Researcher: Which surface does this 63-residue minibinder cover on its target, the bacterial lysine N-acyltransferase MbtK?

The target sequence is MNDRITFQKADYARDVSLVYRWMQEEHVIPFWHLNMPFAKFEDHFHKAITDPHQTLYIGSIDGVPMSYWESYWVKGDVIEHHYDNEPFDQGIHLLIGEKEYLGKGLALPLLKAMVCMQFAEPNTKKVIAEPDIRNKKMIHVFEKCGFRPIKPVNLPDKTGLLMFCERERFFEKGKKDELYKESH

The starting binder is MTKEEIIKQAIKYAKGFLRNEKLNGVEVTEESIDKFIEGFSSFLGNDEEIAEEVRKELEKLYQ

In silico complex, binder last:
């Protein structure tokens, strides 16, 4: 699976219409709230791409773009006020945009690949997430990836469940998952 | 995991990492390999012999 997955930095001209289409999808709207007029989304997306506290990616399987990712530094994000964070803590937001990729167990291998990439920064001790607390499916995916629930947090747009994925736990779980696959 | 299994899996992770670097306009260099080795030191068991073996394999593939 990992050799089929790629993450390319978002490009405004290439990606704005694609990501806008995903934001209009009924499975995306309840959690992202960016189903707005296109001109307004253009301004939002341009600001998001140029914001130095984050890097945006388009995730692809077999060269087919299907997911949108926000990799961010906790220092500089609204979440930094909600827990005692370390200087290189990173966070992650994601959506699967294309409907045909839903319900196929693809979120987990994609998330593992992204978190692995985030841990290429040697000073990062953990990656955090704050999925909408109502989003039980995504919370389960985060747990399977190695995230643990910490506490609810009140954010401007949602009540999120703060979750931590620590570097050592992530790689120990990765080793156990590979041993399990090889024995079965 | 054995040493050999760790090295094999590390090469798979590194290929993914370096592929994404290239897609994002970063030339794959000795620095790219160093960044991977440093970032993944805990996966490598903080074992310098394993890290050096991984480095040698990546240099063969990308240099």
């Amino acid at each position: 699976m990992n050799d089929r997955i790629t993450f390319q930095k978002a490009d405004y001209a290439r990606d704005v219409s694609l990501v806008y289409r995903w934001m209009q999808e009924e499975h995306v709207i309840p959690f992202w709230h960016l189903n707005m007029p296109f001109a307004k989304f253009e301004d939002h997306f341009h600001k998001a791409i140029t914001d130095p506290h984050q890097t945006l990616y388009i995730g692809s399987i077999d060269g087919v773009p299907m997911s949108y990712w926000e990799s961010y530094w906790v220092k500089g994000d609204v979440i930094e006020h909600h827990y005692d964070n370390e200087p290189f803590d990173q966070g992650i937001h994601l959506l699967i945009g294309e409907k045909e990729y839903l319900g196929k167990g693809l979120a987990l291998p994609l998330l593992k690949a992204m978190v692995c990439m985030q841990f290429a920064e040697p000073n990062t001790k953990k990656v955090i997430a704050e999925p909408d607390i109502r989003n039980k499916k995504m919370i389960h995916v985060f747990e399977k990836c190695g995230f643990r629930p910490i506490k609810p947090v009140n954010l401007p747009d949602k009540t999120g469940l703060l979750m931590f994925c620590e570097r050592e736990r992530f790689f120990e779980k990765g080793k156990k998952d590979e041993l399990y696959k090889e024995s079965h | 995991m054995t040493k050999e299994e760790i090295i094999k899996q590390a090469i798979k992770y590194a290929k993914g990492f370096l592929r994404n670097e290239k897609l994002n306009g970063v030339e794959v260099t000795e620095e790219s390999i160093d960044k991977f080795i440093e970032g993944f030191s805990s996966f490598l068991g903080n074992d310098e012999e394993i890290a050096e073996e991984v480095r040698k394999e990546l240099e063969k593939l990308y240099q």

Modeller: It covers the target's N-terminal strand and the helices around Cys116 and Phe171, mainly using its own first two helices. All structures and outcomes here are computed and may not reflect real binding.

Researcher: The binder's Gln9 rests against target Glu178, while its Lys35 grazes target Ala120. Should Gln9Leu + Lys35Asp be avoided?

Modeller: Yes, predicted binding drops. The mutant has no reliable placement on the target, and either replacement could be responsible.

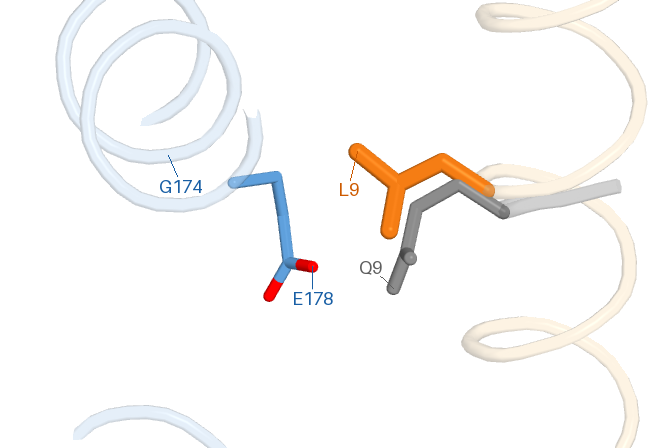
Gln9Leu near target Gly174 and Glu178, with the old side chain gray, the new one orange and target residues blue. Only one of the repeated predictions is pictured each time, with dashes for its possible hydrogen bonds; the text goes by what most predictions agree on, which may be fewer bonds.

Researcher: Binder Arg19 hydrogen-bonds to the target backbone at Asn2 and Ile5 and touches Asp3 and Thr6; binder Tyr62 has no steady contact. Arg19Ala + Tyr62Glu: keep or toss?

Modeller: Toss; modelled binding worsens, and the pose is uncertain. Alanine cannot make arginine's side-chain hydrogen bonds, a plausible cost, though Tyr62Glu may contribute.

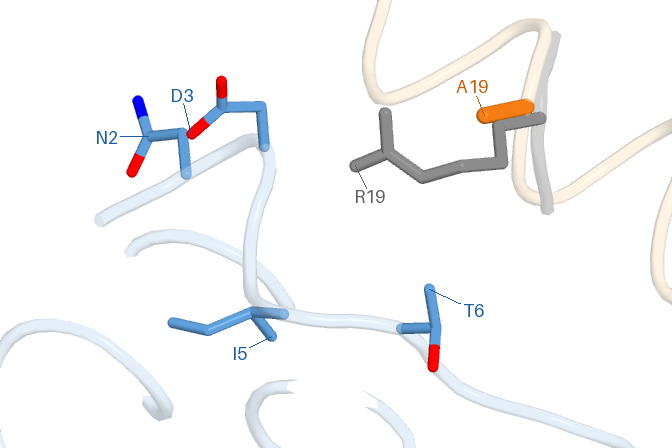
Arg19Ala beside target Asn2, Asp3, Ile5 and Thr6.

Researcher: Like Lys35, the binder's Ser42 in helix 2 only brushes the target, at Arg167, Phe171 and Lys175. Is complex formation favoured by Lys35Phe + Ser42Leu?

Modeller: It is predicted to be strongly disfavoured, with no convincing pose. Larger, greasy side chains may not suit this charged rim, but their effects cannot be separated.

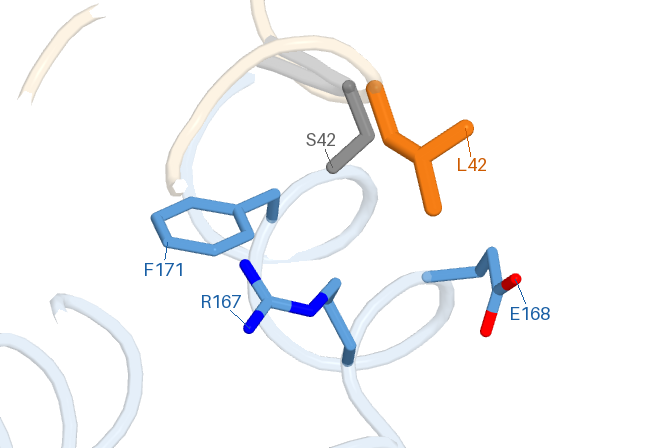
Ser42Leu beside target Arg167, Glu168 and Phe171.

Researcher: Binder Gly39 hydrogen-bonds through its backbone to target Arg167. Is Gly39Val worth pursuing?

Modeller: No, it is expected to bind far worse, and its placement is unclear. Glycine probably lets helix 2 approach closely, leaving no room for a branched side chain.

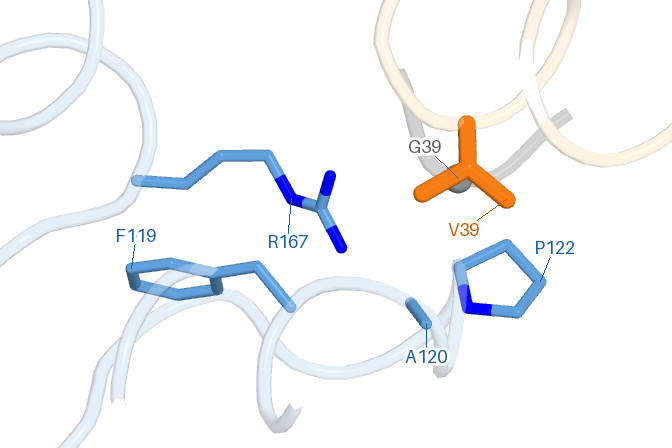
Gly39Val among target Phe119, Ala120, Pro122 and Arg167.

Researcher: In helix 1, binder Leu23 lies against target Thr6. Does Leu23Ile bind less well than the working design, still our starting sequence?

Modeller: Yes, less well in the prediction, with no dependable pose. Isoleucine is similarly hydrophobic but branches nearer the backbone, so shape may matter.

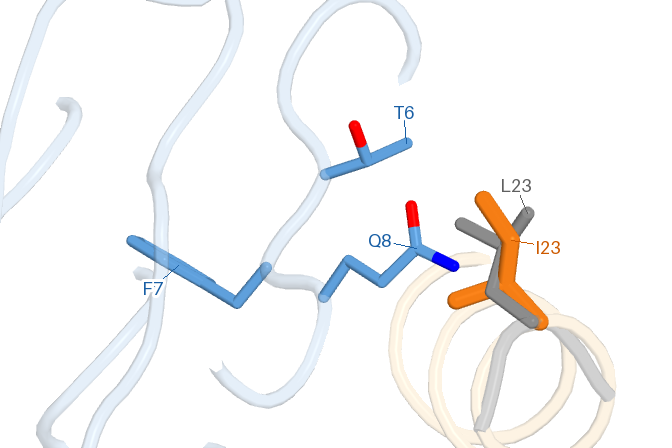
Leu23Ile beside target Thr6, Phe7 and Gln8.

Researcher: Should Leu23Asn, at that same contact with target Thr6, be avoided?

Modeller: Yes, computed binding drops sharply, again without a settled pose. Together, these mutants suggest that the position needs both leucine's shape and its nonpolar surface.

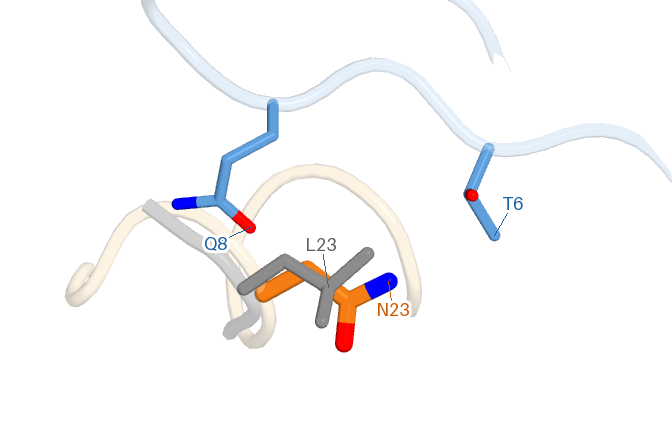
Leu23Asn beside target Thr6 and Gln8.

Researcher: Binder Gly16, in helix 1, only skims target Asn2. Gly16Phe: keep or toss?

Modeller: Keep; predicted binding improves greatly, making this the working design. The ring meets target Asn2, Ile5, Phe7, Ala113 and Met117. It apparently fills a largely hydrophobic hollow between strand and helix that glycine leaves empty.

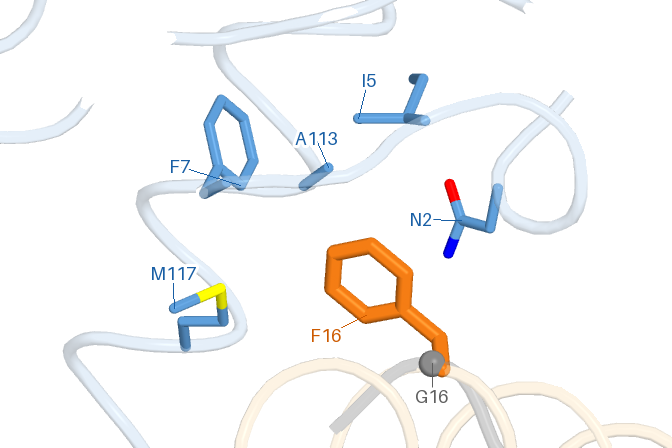
Gly16Phe among target Asn2, Ile5, Phe7, Ala113 and Met117.

Researcher: Binder Lys12 has no lasting contact, while binder Asn20 hydrogen-bonds to the backbone of target Phe7 and touches Met117. Does Lys12Ser + Asn20Phe favour complex formation?

Modeller: It does in the model, and both replacements join the working design. Ser12 hydrogen-bonds to the backbone of target Met1, and Phe20 nestles against target Phe7, Tyr57 and Met117. Binder Phe17 also reaches Met117, and binder Arg19 bonds to the target's Asp3 backbone. Aromatic packing may outweigh asparagine's lost hydrogen bond, but the credit belongs to the pair.

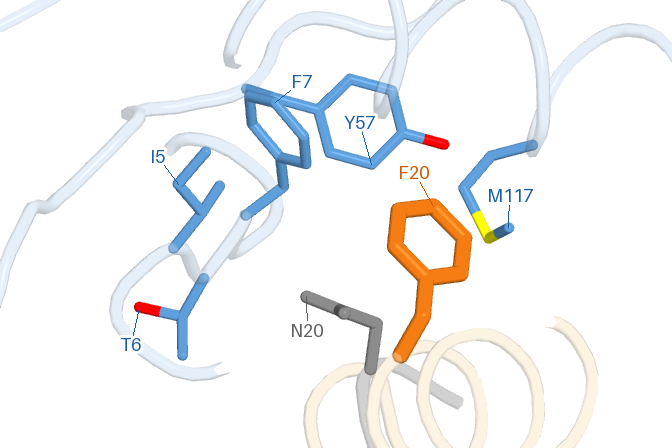
Asn20Phe among target Ile5, Thr6, Phe7, Tyr57 and Met117.

Researcher: Binder Phe17 covers target Met117 and Ala120, and binder Phe40 covers target Cys116, Ala120 and Phe171. Is Phe17Ile + Phe40Ile worth pursuing?

Modeller: No, modelled binding is much worse, with no trustworthy pose. Isoleucines probably cannot cover this helical surface as the flat rings do, though either loss might dominate.

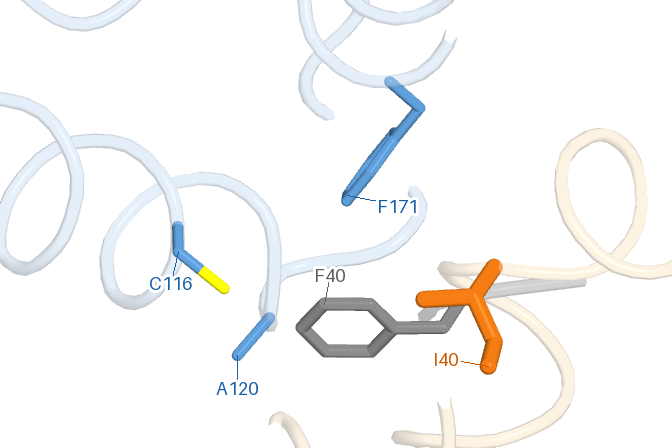
Phe40Ile beside target Cys116, Ala120 and Phe171.

Researcher: Binder Phe20 sits on target Phe7, Tyr57 and Met117, with Phe40 as before. Does Phe20Leu + Phe40Tyr bind less well than the working design?

Modeller: Yes, it is predicted to bind far less well, and cannot be placed with confidence. One replacement removes a ring and the other brings a hydroxyl to a nonpolar patch; either could hurt.

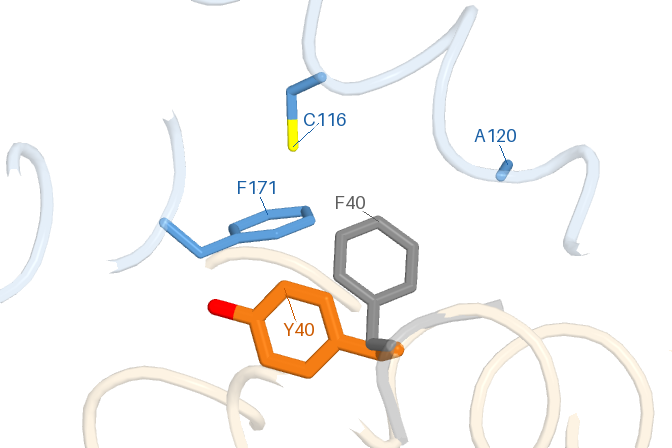
Phe40Tyr, laid onto the earlier design's pose, with target Cys116, Ala120 and Phe171.

Researcher: Binder Gln9 still touches target Glu178, and Phe40 its usual patch. Should Gln9Glu + Phe40Tyr be avoided?

Modeller: Yes, expected binding falls steeply. Tyr40 keeps those neighbours and adds a hydrogen bond to the backbone of target Cys116, but Glu9 has no steady contact. The binder's Met1 leaves target Lys175 and Leu179, and its Phe43 loses a backbone hydrogen bond to Lys175. Repulsion between Glu9 and Glu178 is plausible, though Tyr40 appears in both of these mutants and remains suspect.

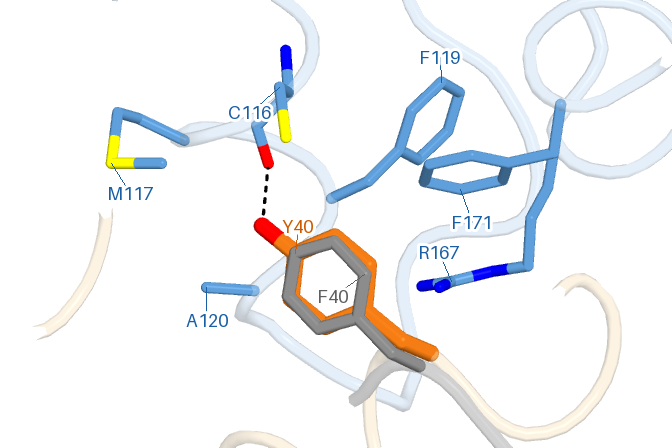
Phe40Tyr among target Cys116, Met117, Phe119, Ala120, Arg167 and Phe171.

Researcher: Binder Phe16 now contacts target Met1, Ile5, Phe7, Ala113 and Met117. Phe16Met: keep or toss?

Modeller: Toss; computed binding is far worse. Methionine touches target Asn2, Ala113 and Cys116 instead. Binder Ser12 and Tyr13 lose target Met1, and binder Arg19 trades its bond to the target's Asp3 backbone for one to Asn2. Hydrophobicity alone seems insufficient without the broad, rigid ring.

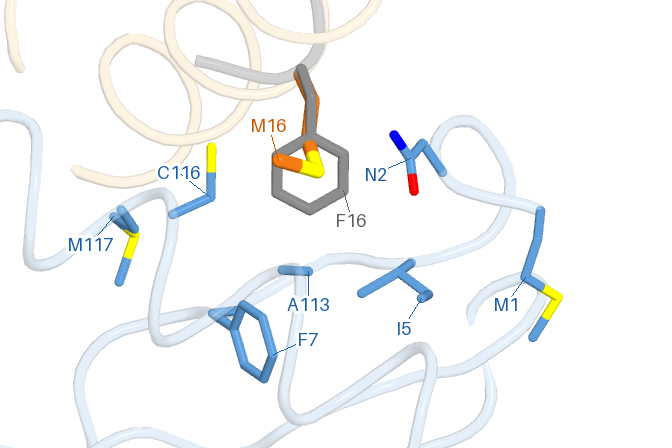
Phe16Met among target Met1, Asn2, Ile5, Phe7, Ala113, Cys116 and Met117.

Researcher: Binder Asn24 hydrogen-bonds to the target backbone at Phe7 and Lys9, also leaning on Lys9. Is complex formation favoured by Asn24Trp?

Modeller: It is heavily disfavoured in the prediction, leaving the pose unresolved. Asparagine's amide can both donate and accept hydrogen bonds along a strand edge; tryptophan cannot copy that and may crowd the site.

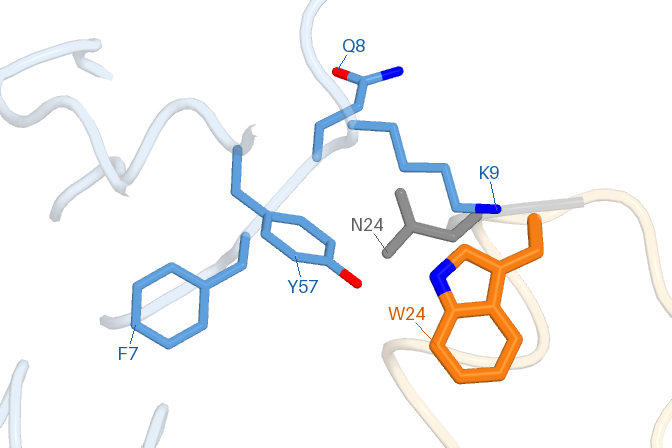
Asn24Trp, laid onto the earlier design's pose, with target Phe7, Gln8, Lys9 and Tyr57.

Researcher: Binder Gln9 lies against target Glu178, and binder Glu38 against target Pro122. Is Gln9Leu + Glu38Val worth pursuing?

Modeller: Yes, it is predicted to bind better and becomes the working design. Leu9 touches target Lys175 as well as Glu178, presumably along their carbon chains, and Val38 offers Pro122 a nonpolar partner. Binder Leu23 gives up a contact with target Gln8. Neither replacement is isolated, and the earlier setback with Gln9Leu may reflect Lys35Asp or the different background.

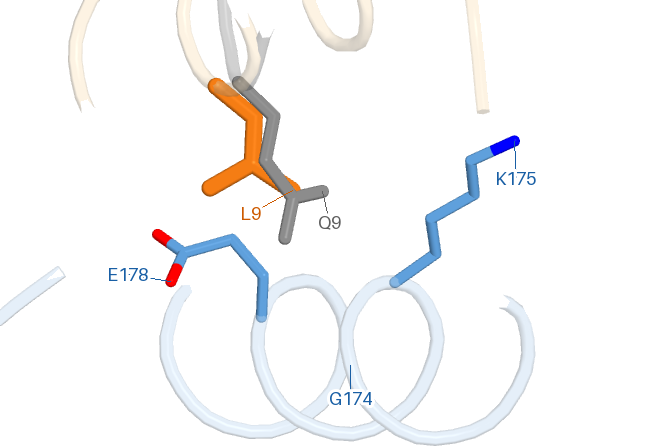
Gln9Leu near target Gly174, Lys175 and Glu178.

Researcher: Binder Phe17 rests on target Met117 and Ala120. Does Phe17Tyr bind less well than the working design?

Modeller: No, about as well in the model, so the working design keeps Phe17. Tyrosine holds the same contacts, suggesting that the ring does the work and the hydroxyl is tolerated.

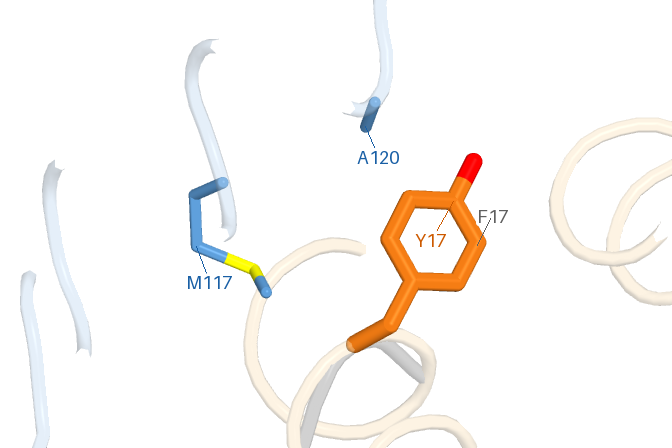
Phe17Tyr beside target Met117 and Ala120.

Researcher: With Phe17 on that same pair and binder Val38 on target Pro122, should Phe17Ile + Val38Thr be avoided?

Modeller: Yes, predicted binding drops a long way. Ile17 touches target Cys116 and Ala120 but misses Met117, and Thr38 has no stable contact. Binder Phe40 loses Cys116 and Ala120, while binder Tyr13 and Asn24 gain target Phe171 and Gln8, respectively. The hydrophobic centre seems to rearrange, and either replacement could drive that.

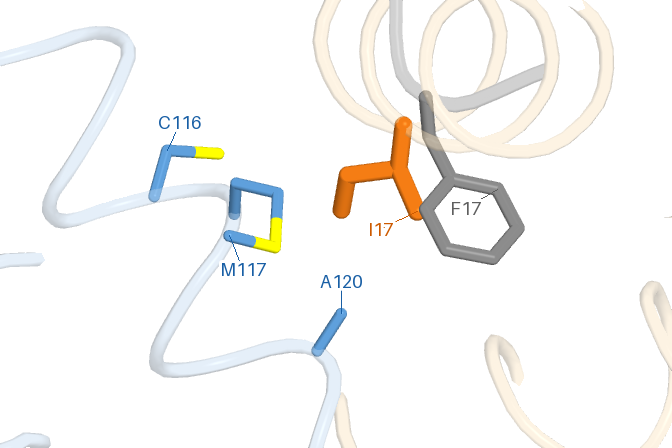
Phe17Ile beside target Cys116, Met117 and Ala120.

Researcher: Which design comes out best overall?

Modeller: The one carrying Gln9Leu + Lys12Ser + Gly16Phe + Asn20Phe + Glu38Val. It is predicted to bind far better than the start, with a confidently modelled interface.

Its sequence is MTKEEIIKLAISYAKFFLRFEKLNGVEVTEESIDKFIVGFSSFLGNDEEIAEEVRKELEKLYQ

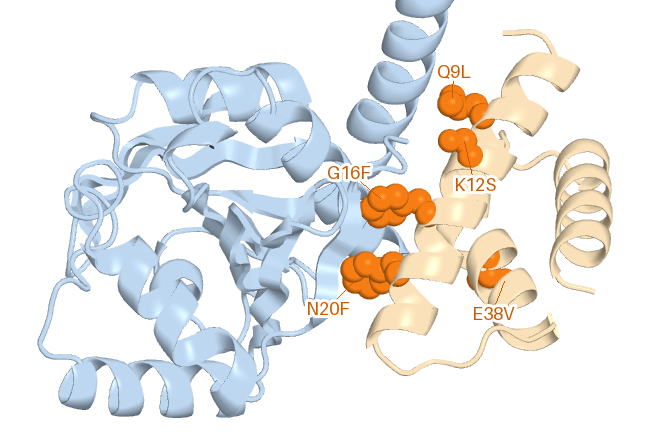
The whole final complex, with the target pale blue, the binder pale orange and side chains that differ from the start as orange spheres.

Researcher: What does this target want from a binder?

Modeller: The predictions favour an aromatic centre. The clearest case is binder Phe16, between target Ile5, Phe7, Ala113 and Met117, where glycine and methionine do much worse. Position 17 accepts phenylalanine or tyrosine. Phe20 extends the cluster to target Tyr57 and Phe40 to target Phe171, though these positions change only in combinations.

Along the target's strand, they favour binder Arg19 and Asn24 for backbone hydrogen bonds and Leu23 against Thr6, with Ser12 bonding to target Met1. Helix 2 is best served by glycine at 39, and perhaps by serine at 42, which in the final design hydrogen-bonds to target Glu168. At the margins, nonpolar Leu9 and Val38 are favoured as a pair.

The predictions discourage bulk at binder positions 24 and 39, and isoleucine or asparagine at 23. On the weaker evidence of paired replacements, they also discourage swapping the central rings for aliphatic side chains, tyrosine at 40, and a negative charge facing target Glu178.